A lone phenylalanine sits among the aliphatic side chains of a largely helical site on the target, a DUF2442 domain-containing protein from an unclassified Aureimonas. The binder was a nanobody.

Target sequence: MTYRIQQAHALDNHRLRIVWTDGLTGTVDFERFMRTVPIYAALHDPAVFRDVRLYEYGHSIYWMGPDGCEIDICPDVLRAEIDPDVAAWIDTMASDQNRQSAAE

Starting nanobody, numbered sequentially rather than by an antibody scheme: QVQLVESGGGLVQAGGSLRLSCAASGFTHLVWRMEWYRQAPGKEREGVASIRLDGHGTRYADSVKGRFTISRDNAKNTVYLQMNSLKPEDTAVYYCNVEGYSRSLGLRAYWGQGTQVTVSA

A model of the two together, with the target as the first chain:
Amino acid sequence: MTYRIQQAHALDNHRLRIVWTDGLTGTVDFERFMRTVPIYAALHDPAVFRDVRLYEYGHSIYWMGPDGCEIDICPDVLRAEIDPDVAAWIDTMASDQNRQSAAE
Amino acid sequence: QVQLVESGGGLVQAGGSLRLSCAASGFTHLVWRMEWYRQAPGKEREGVASIRLDGHGTRYADSVKGRFTISRDNAKNTVYLQMNSLKPEDTAVYYCNVEGYSRSLGLRAYWGQGTQVTVSA
């Protein structure tokens, strides 16, 4: 599945308000991600987090890190946080992806 | 148990080629991004190349564009780095980094042990 993002706005407490092009709107809690993935550590700075940007054509969101590198995330990951059908689809893809490596 | 097995490093003369691979296994969540990083002695680790599950969003450090190619084999859950026209400046330990997602685990990043690449003049 491919979902495109129409708008993304930073809220307080490391949350994002996201509107997808199909009309779904939701709030994603980014604090969960910031604890476990080191590239997102820069987002603890409120000035960095507030400056969330949208890639051309809504492919995903990103931030500019302090070293000038883009910090991004998969749009399907964002949507799965609020859309249980996408979360279930991701679990199916994970099962298929990992079945092949489980032969070891 | 999550395992990342890197291979393909070694000693090569300037102008030569190497192909690195990183096989990912033991994941129960979706591996959505695979990356290569490198770290030269006395320097900070830097990103080299990145590829997403859907094949879009392939990225390269400016210093390797046109010489290195990242690719993945979904059947083997393996990422590759084809390194051509190697320079002594490419000498570093190369690390595989794999990012996985599930709703229950959130995002998680895993690092390989690293493989040494040495490019002699």
């Amino acid at each position: 599945m491919t979902y495109r993002i129409q708008q993304a706005h930073a809220l307080d407490n490391h949350r994002l308000r996201i509107v997808w092009t199909d009309g779904l709107t939701g709030t994603v809690d980014f604090e969960r991600f910031m604890r476990t993935v080191p590239i997102y550590a820069a987002l603890h700075d409120p000035a960095v987090f507030r400056d969330v940007r949208l890639y051309e054509y809504g492919h995903s969101i990103y931030w500019m890190g302090p070293d000038g590198c883009e910090i991004d995330i998969c749009p399907d990951v964002l949507r799965a946080e609020i859309d249980p059908d996408v979360a279930a689809w991701i679990d199916t893809m994970a099962s298929d992806q990992n079945r092949q490596s489980a032969a070891e | 148990q999550v395992q990342l097995v890197e291979s393909g490093g070694g000693l090569v003369q300037a102008g030569g080629s190497l192909r690195l691979s990183c096989a990912a296994s033991g994941f129960t969540h979706l591996v959505w991004r695979m990356e290569w990083y490198r770290q030269a002695p006395g320097k900070e680790r830097e990103g080299v190349a990145s590829i997403r599950l859907d094949g879009h969003g392939t990225r390269y450090a400016d210093s390797v564009k046109g010489r290195f190619t990242i690719s993945r084999d979904n059947a083997k859950n393996t990422v590759y780095l084809q390194m051509n026209s190697l320079k002594p400046e490419d000498t570093a330990v190369y690390y595989c980094n794999v990012e996985g997602y599930s709703r229950s685990l959130g995002l998680r990043a895993y690092w390989g042990q690293g493989t040494q690449v040495t490019v002699s003049a």

That phenylalanine, target F33, initially lay against Y101 and L107 of the binder's CDR3, while CDR1 met the target helix running from I90 to N98. All structures and binding outcomes here were computed by a model, not measured. Each variant was built on and compared with the reference, the best design so far.

## Variant 1

H29R+L30F+Y101W+L107P greatly improved predicted binding. In CDR1, F30 kept leucine's contacts with target I90, M93 and A94 and also reached V77, while R29 lost a backbone hydrogen bond to target N98. In CDR3, W101 retained the hydrogen bond to target E81 and added A87, and P107 traded target Y40 and V77 for R32. Fuller nonpolar packing and a stiffer loop may have contributed. All four substitutions were carried forward.

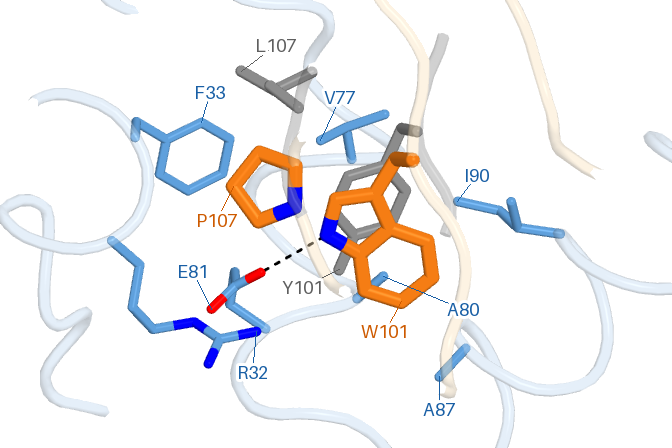
Y101W and L107P, with old side chains gray and new ones orange, beside target R32, F33, V77 and E81 in blue. Each close-up shows one of several predicted models, with close polar atoms joined by dashes; the text counts only contacts that most of the models share.

## Variant 2

V31I+R108P+A109I was computed to be highly unfavorable. Binder V31 and A109 had made backbone hydrogen bonds to target Q97 and T36, respectively. Proline followed by a branched residue might distort CDR3, but no reliable complex emerged to show this.

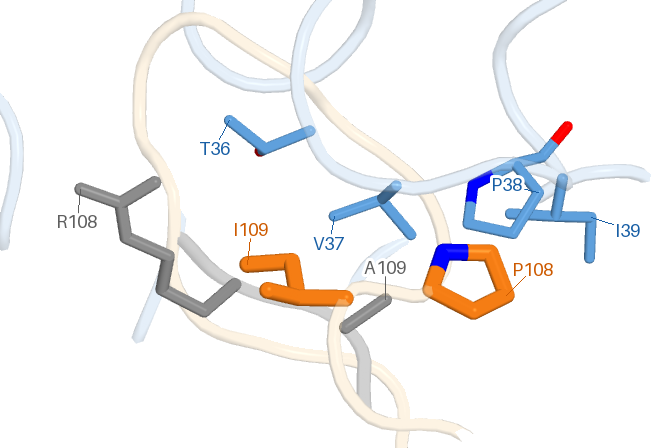
A109I and R108P, laid onto the reference pose near target T36, V37, P38 and I39.

## Variant 3

With R29Y+F30V+R52Q+R108Y, the nanobody was much less likely to bind, by the model. The smaller V30 no longer reached target V77, and Q52 in CDR2 replaced a salt bridge to target D72 with a hydrogen bond. Both tyrosines only grazed the target, apparently offering little compensation.

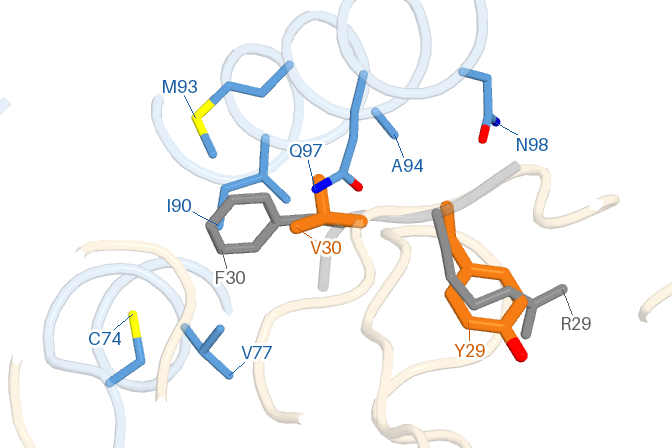
F30V and R29Y beside target V77, I90, M93, A94 and Q97.

## Variant 4

T28L+N97L+E99T+W101Y was predicted to be helpful. Binder L97 settled against target P38, which asparagine had only brushed, and T99 kept the contact with target V37 without glutamate's charge. Both changes plausibly suited this nonpolar patch. The restored Y101 still hydrogen-bonded to target E81, and binder L28 stayed peripheral. This variant became the reference.

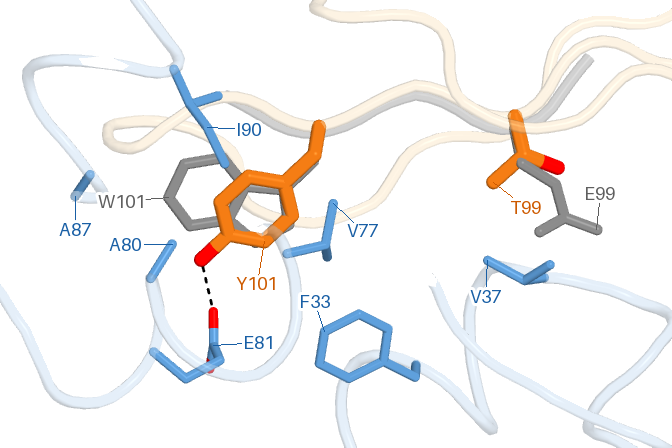
W101Y and E99T with target F33, V37, V77 and E81.

## Variant 5

Predicted binding was sharply reduced by L28I+L105G+P107F. Of the replaced residues, only P107 had been closely engaged, resting on target R32 and F33. Removing proline while adding glycine may have loosened CDR3, although the new contacts could not be determined.

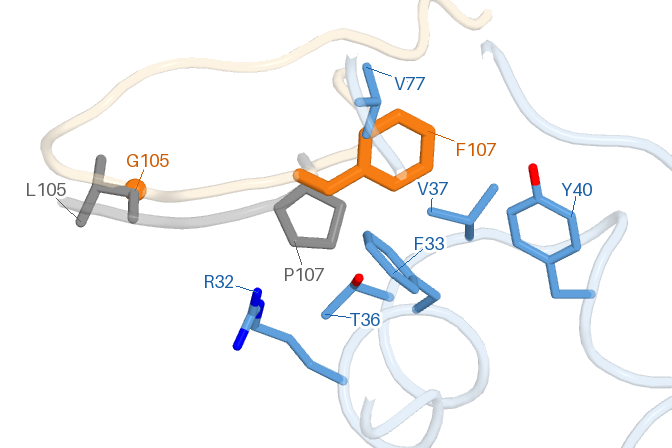
P107F and L105G near target R32, F33 and T36.

## Variant 6

G26H+L97V+G106E+A109H was computed to be unfavorable. The nanobody docked differently, with E106 forming a salt bridge to target R32 and H109 touching target I39. Neither H26 nor the shortened V97 held a steady contact, so the gains came alongside lost packing on target P38.

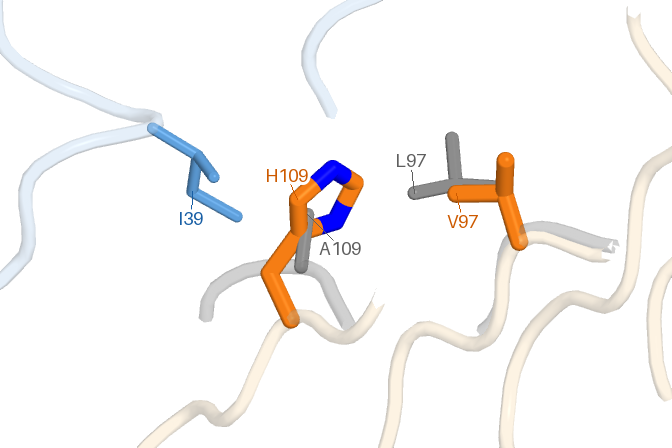
A109H and L97V with target I39, the old binder laid onto the new pose.

## Variant 7

R52N+Y101Q+L105A+R108H was predicted to be very harmful. It removed both a positive charge paired with target D72 and the ring lying against target F33, V77 and A80. Either loss could explain why the model found no convincing placement.

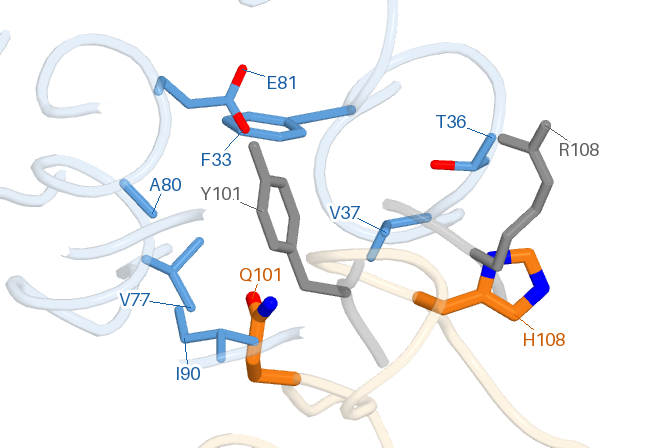
Y101Q and R108H beside target F33, T36, V77 and E81.

## Variant 8

F27P+F30G+G106A+P107L made binding far less likely, by the model. Glycine left no side chain where binder F30 had covered target V77, I90 and M93, and leucine removed proline's restraint on CDR3. Without a dependable structure, these remained possible causes only.

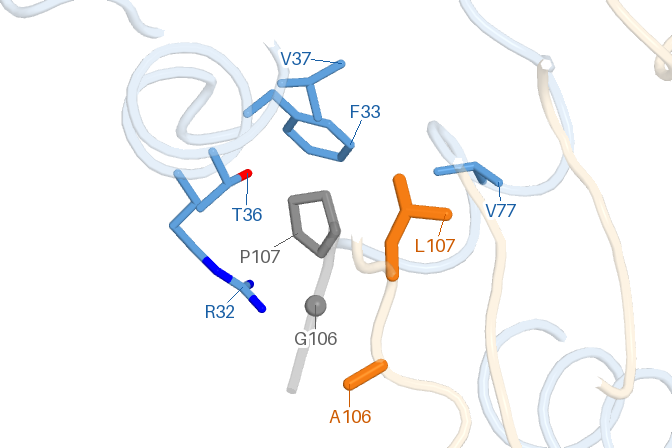
P107L and G106A, overlaid on the reference pose near target R32, F33 and T36.

## Variant 9

With V31R+L105I+A109T, predicted binding was improved. R31 kept the backbone hydrogen bond to target Q97, packed against that residue and added a hydrogen bond to target N98. T109 turned alanine's glancing contacts into packing on target T36 and V37, with a hydrogen bond to the T36 backbone. Binder I105 remained marginal. Side chains that both pack and hydrogen-bond seemed to suit these partly polar edges, and all three substitutions entered the reference.

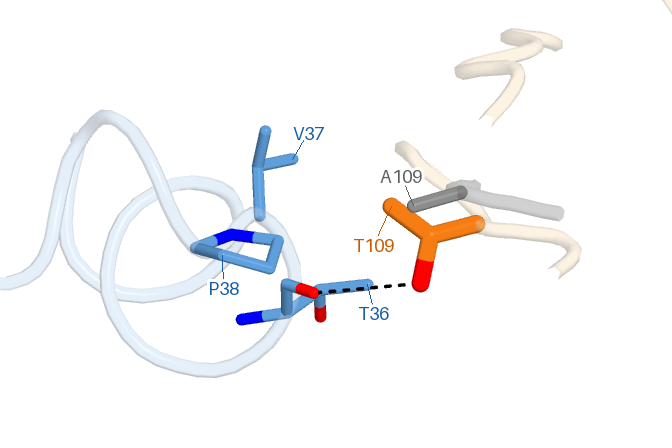
A109T beside target T36, V37 and P38.

## Variant 10

F27N+R29D+Y101I was computed to be strongly unfavorable, and the docking became uncertain. Isoleucine is hydrophobic, but it lacks the flat ring that binder Y101 had presented to target F33 and the hydroxyl suited to target E81.

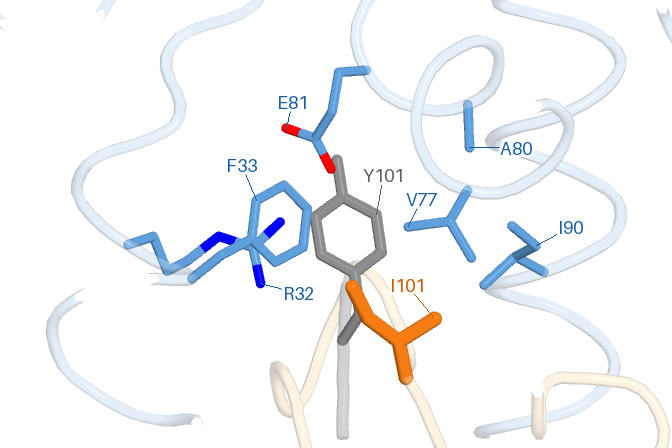
Y101I among target F33, V77, A80 and E81.

## Variant 11

S50T+D54P+Y101E+R103I greatly reduced predicted binding. Binder D54 had touched target C74, and R103 had lain along target E81 and A87. No trustworthy complex resulted, perhaps because these contacts were disturbed or because E101 would bring a negative charge near target E81.

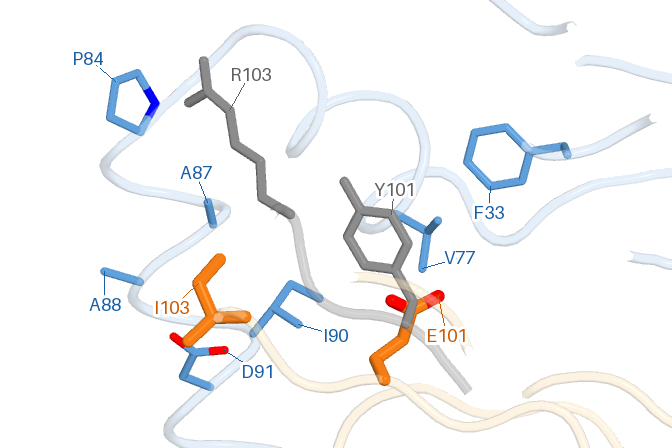
R103I and Y101E, placed on the reference pose near target F33, V77, A87 and D91.

## Variant 12

For R31T+R52I+Y101V, the model made binding much less likely and gave no firm pose. The old side chains had made polar bonds to target N98, D72 and E81, respectively. Threonine is much shorter than arginine, and the two aliphatic side chains cannot form such bonds.

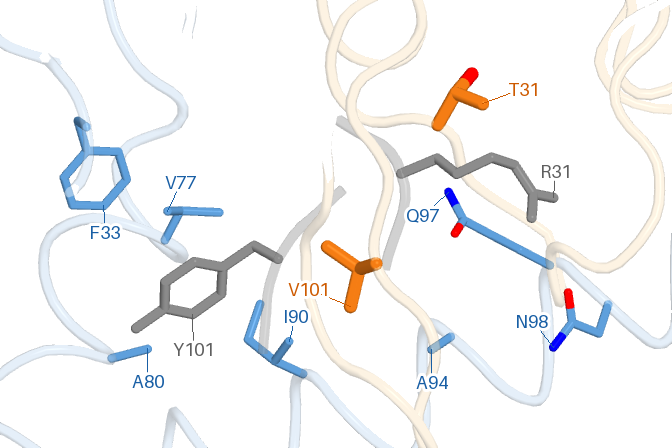
Y101V and R31T, set on the reference pose with target F33, V77, Q97 and N98.

## Variant 13

F30Y+R31H+Y101V+G106Q was predicted to be severely harmful. Tyrosine would add a hydroxyl to the mostly nonpolar surface around target I90 and M93. However, the binder also lost its ring at 101 and could not be placed reliably, so the cost of F30Y itself was unknown.

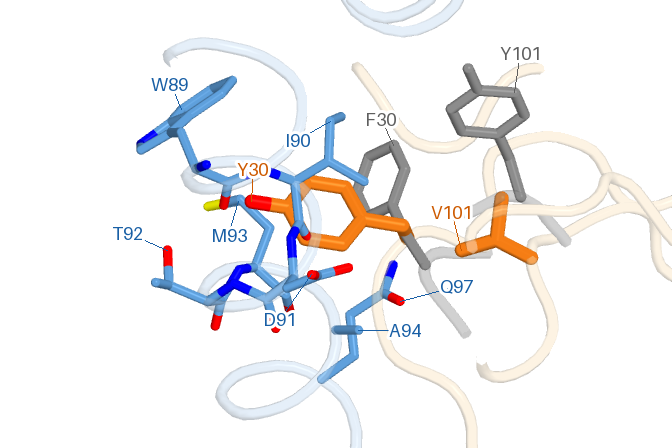
F30Y and Y101V, superposed on the reference pose near target I90, M93, A94 and Q97.

## Variant 14

After F27N+R52G+T99M+R108N, predicted binding was much reduced. The nanobody shifted, with N27 meeting target M93 and M99 reaching target I39. Meanwhile, G52 lost the salt bridge to target D72, F30 left target A94 and Q97, and R31 lost its backbone bond to Q97. These losses presumably outweighed the new packing.

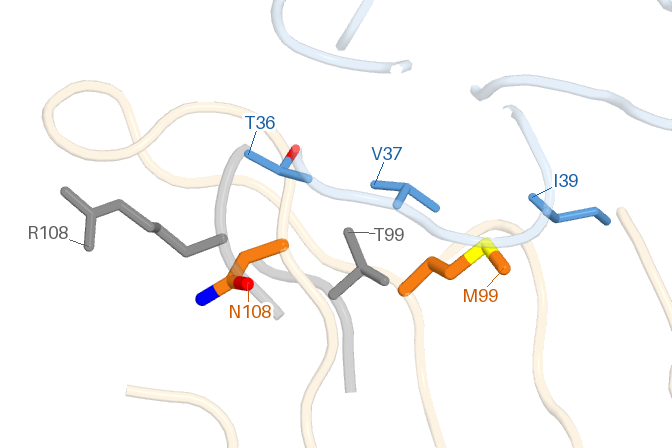
T99M and R108N next to target T36, V37 and I39.

## Variant 15

R29I+R52H+R103W+T109M was computed to be very unfavorable. Mostly neutral histidine would replace arginine poorly opposite target D72, and methionine lacks threonine's hydroxyl for the target T36 backbone. The structure was too uncertain to show whether binder W103 fitted.

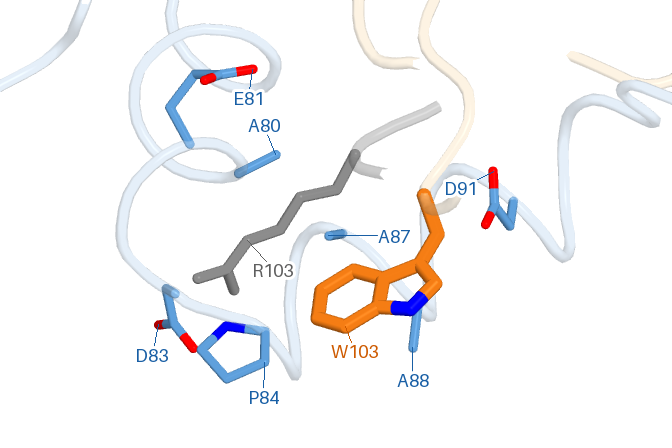
R103W near target E81, P84, A87 and D91.

## Variant 16

F30I+Y101L+S104T left the nanobody far less likely to bind, by the model. Two aromatic rings that had shared target V77 became branched aliphatic groups. No credible arrangement was found, suggesting that shape mattered here as well as hydrophobicity.

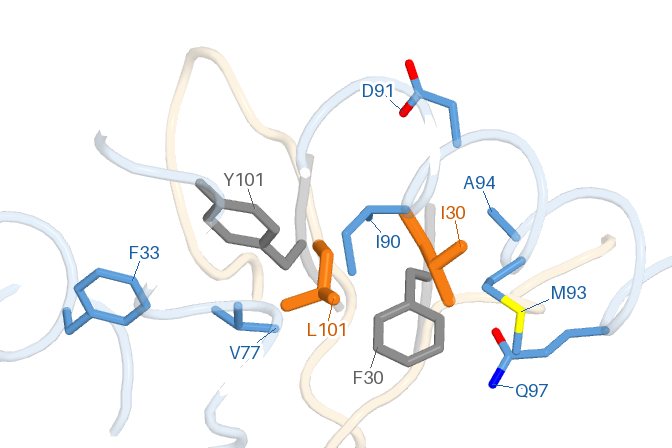
F30I and Y101L, laid onto the reference pose with target F33, V77, I90 and M93.

## What the target wants

Variant 9, which incorporated the changes of variants 1 and 4, was the best design, with predicted binding greatly improved over the start.

Final sequence: QVQLVESGGGLVQAGGSLRLSCAASGFLRFRWRMEWYRQAPGKEREGVASIRLDGHGTRYADSVKGRFTISRDNAKNTVYLQMNSLKPEDTAVYYCLVTGYSRSIGPRTYWGQGTQVTVSA

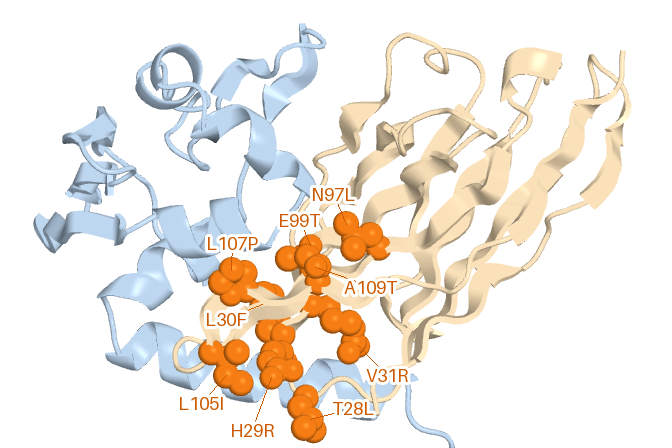
The final complex, with the target pale blue, the binder pale orange and side chains that differ from the start as orange spheres.

The predictions favored two aromatic anchors on the binder: phenylalanine at 30 against target V77, I90 and M93, and tyrosine or tryptophan at 101, covering target F33 while hydrogen-bonding to E81. Around them, they favored binder arginines at 33 and 52 facing target D72, at 31 beside target Q97 and N98, and at 103 along target E81 and A87. Binder L97, T99, P107 and T109 supplied compact, uncharged side chains for the target stretch from R32 to P38.

Changes to avoid, by the same predictions, were removing either ring, replacing binder R52 or P107, and placing a bulky residue at 109. Because substitutions always came in groups, each of these preferences is an inference from the pattern across variants.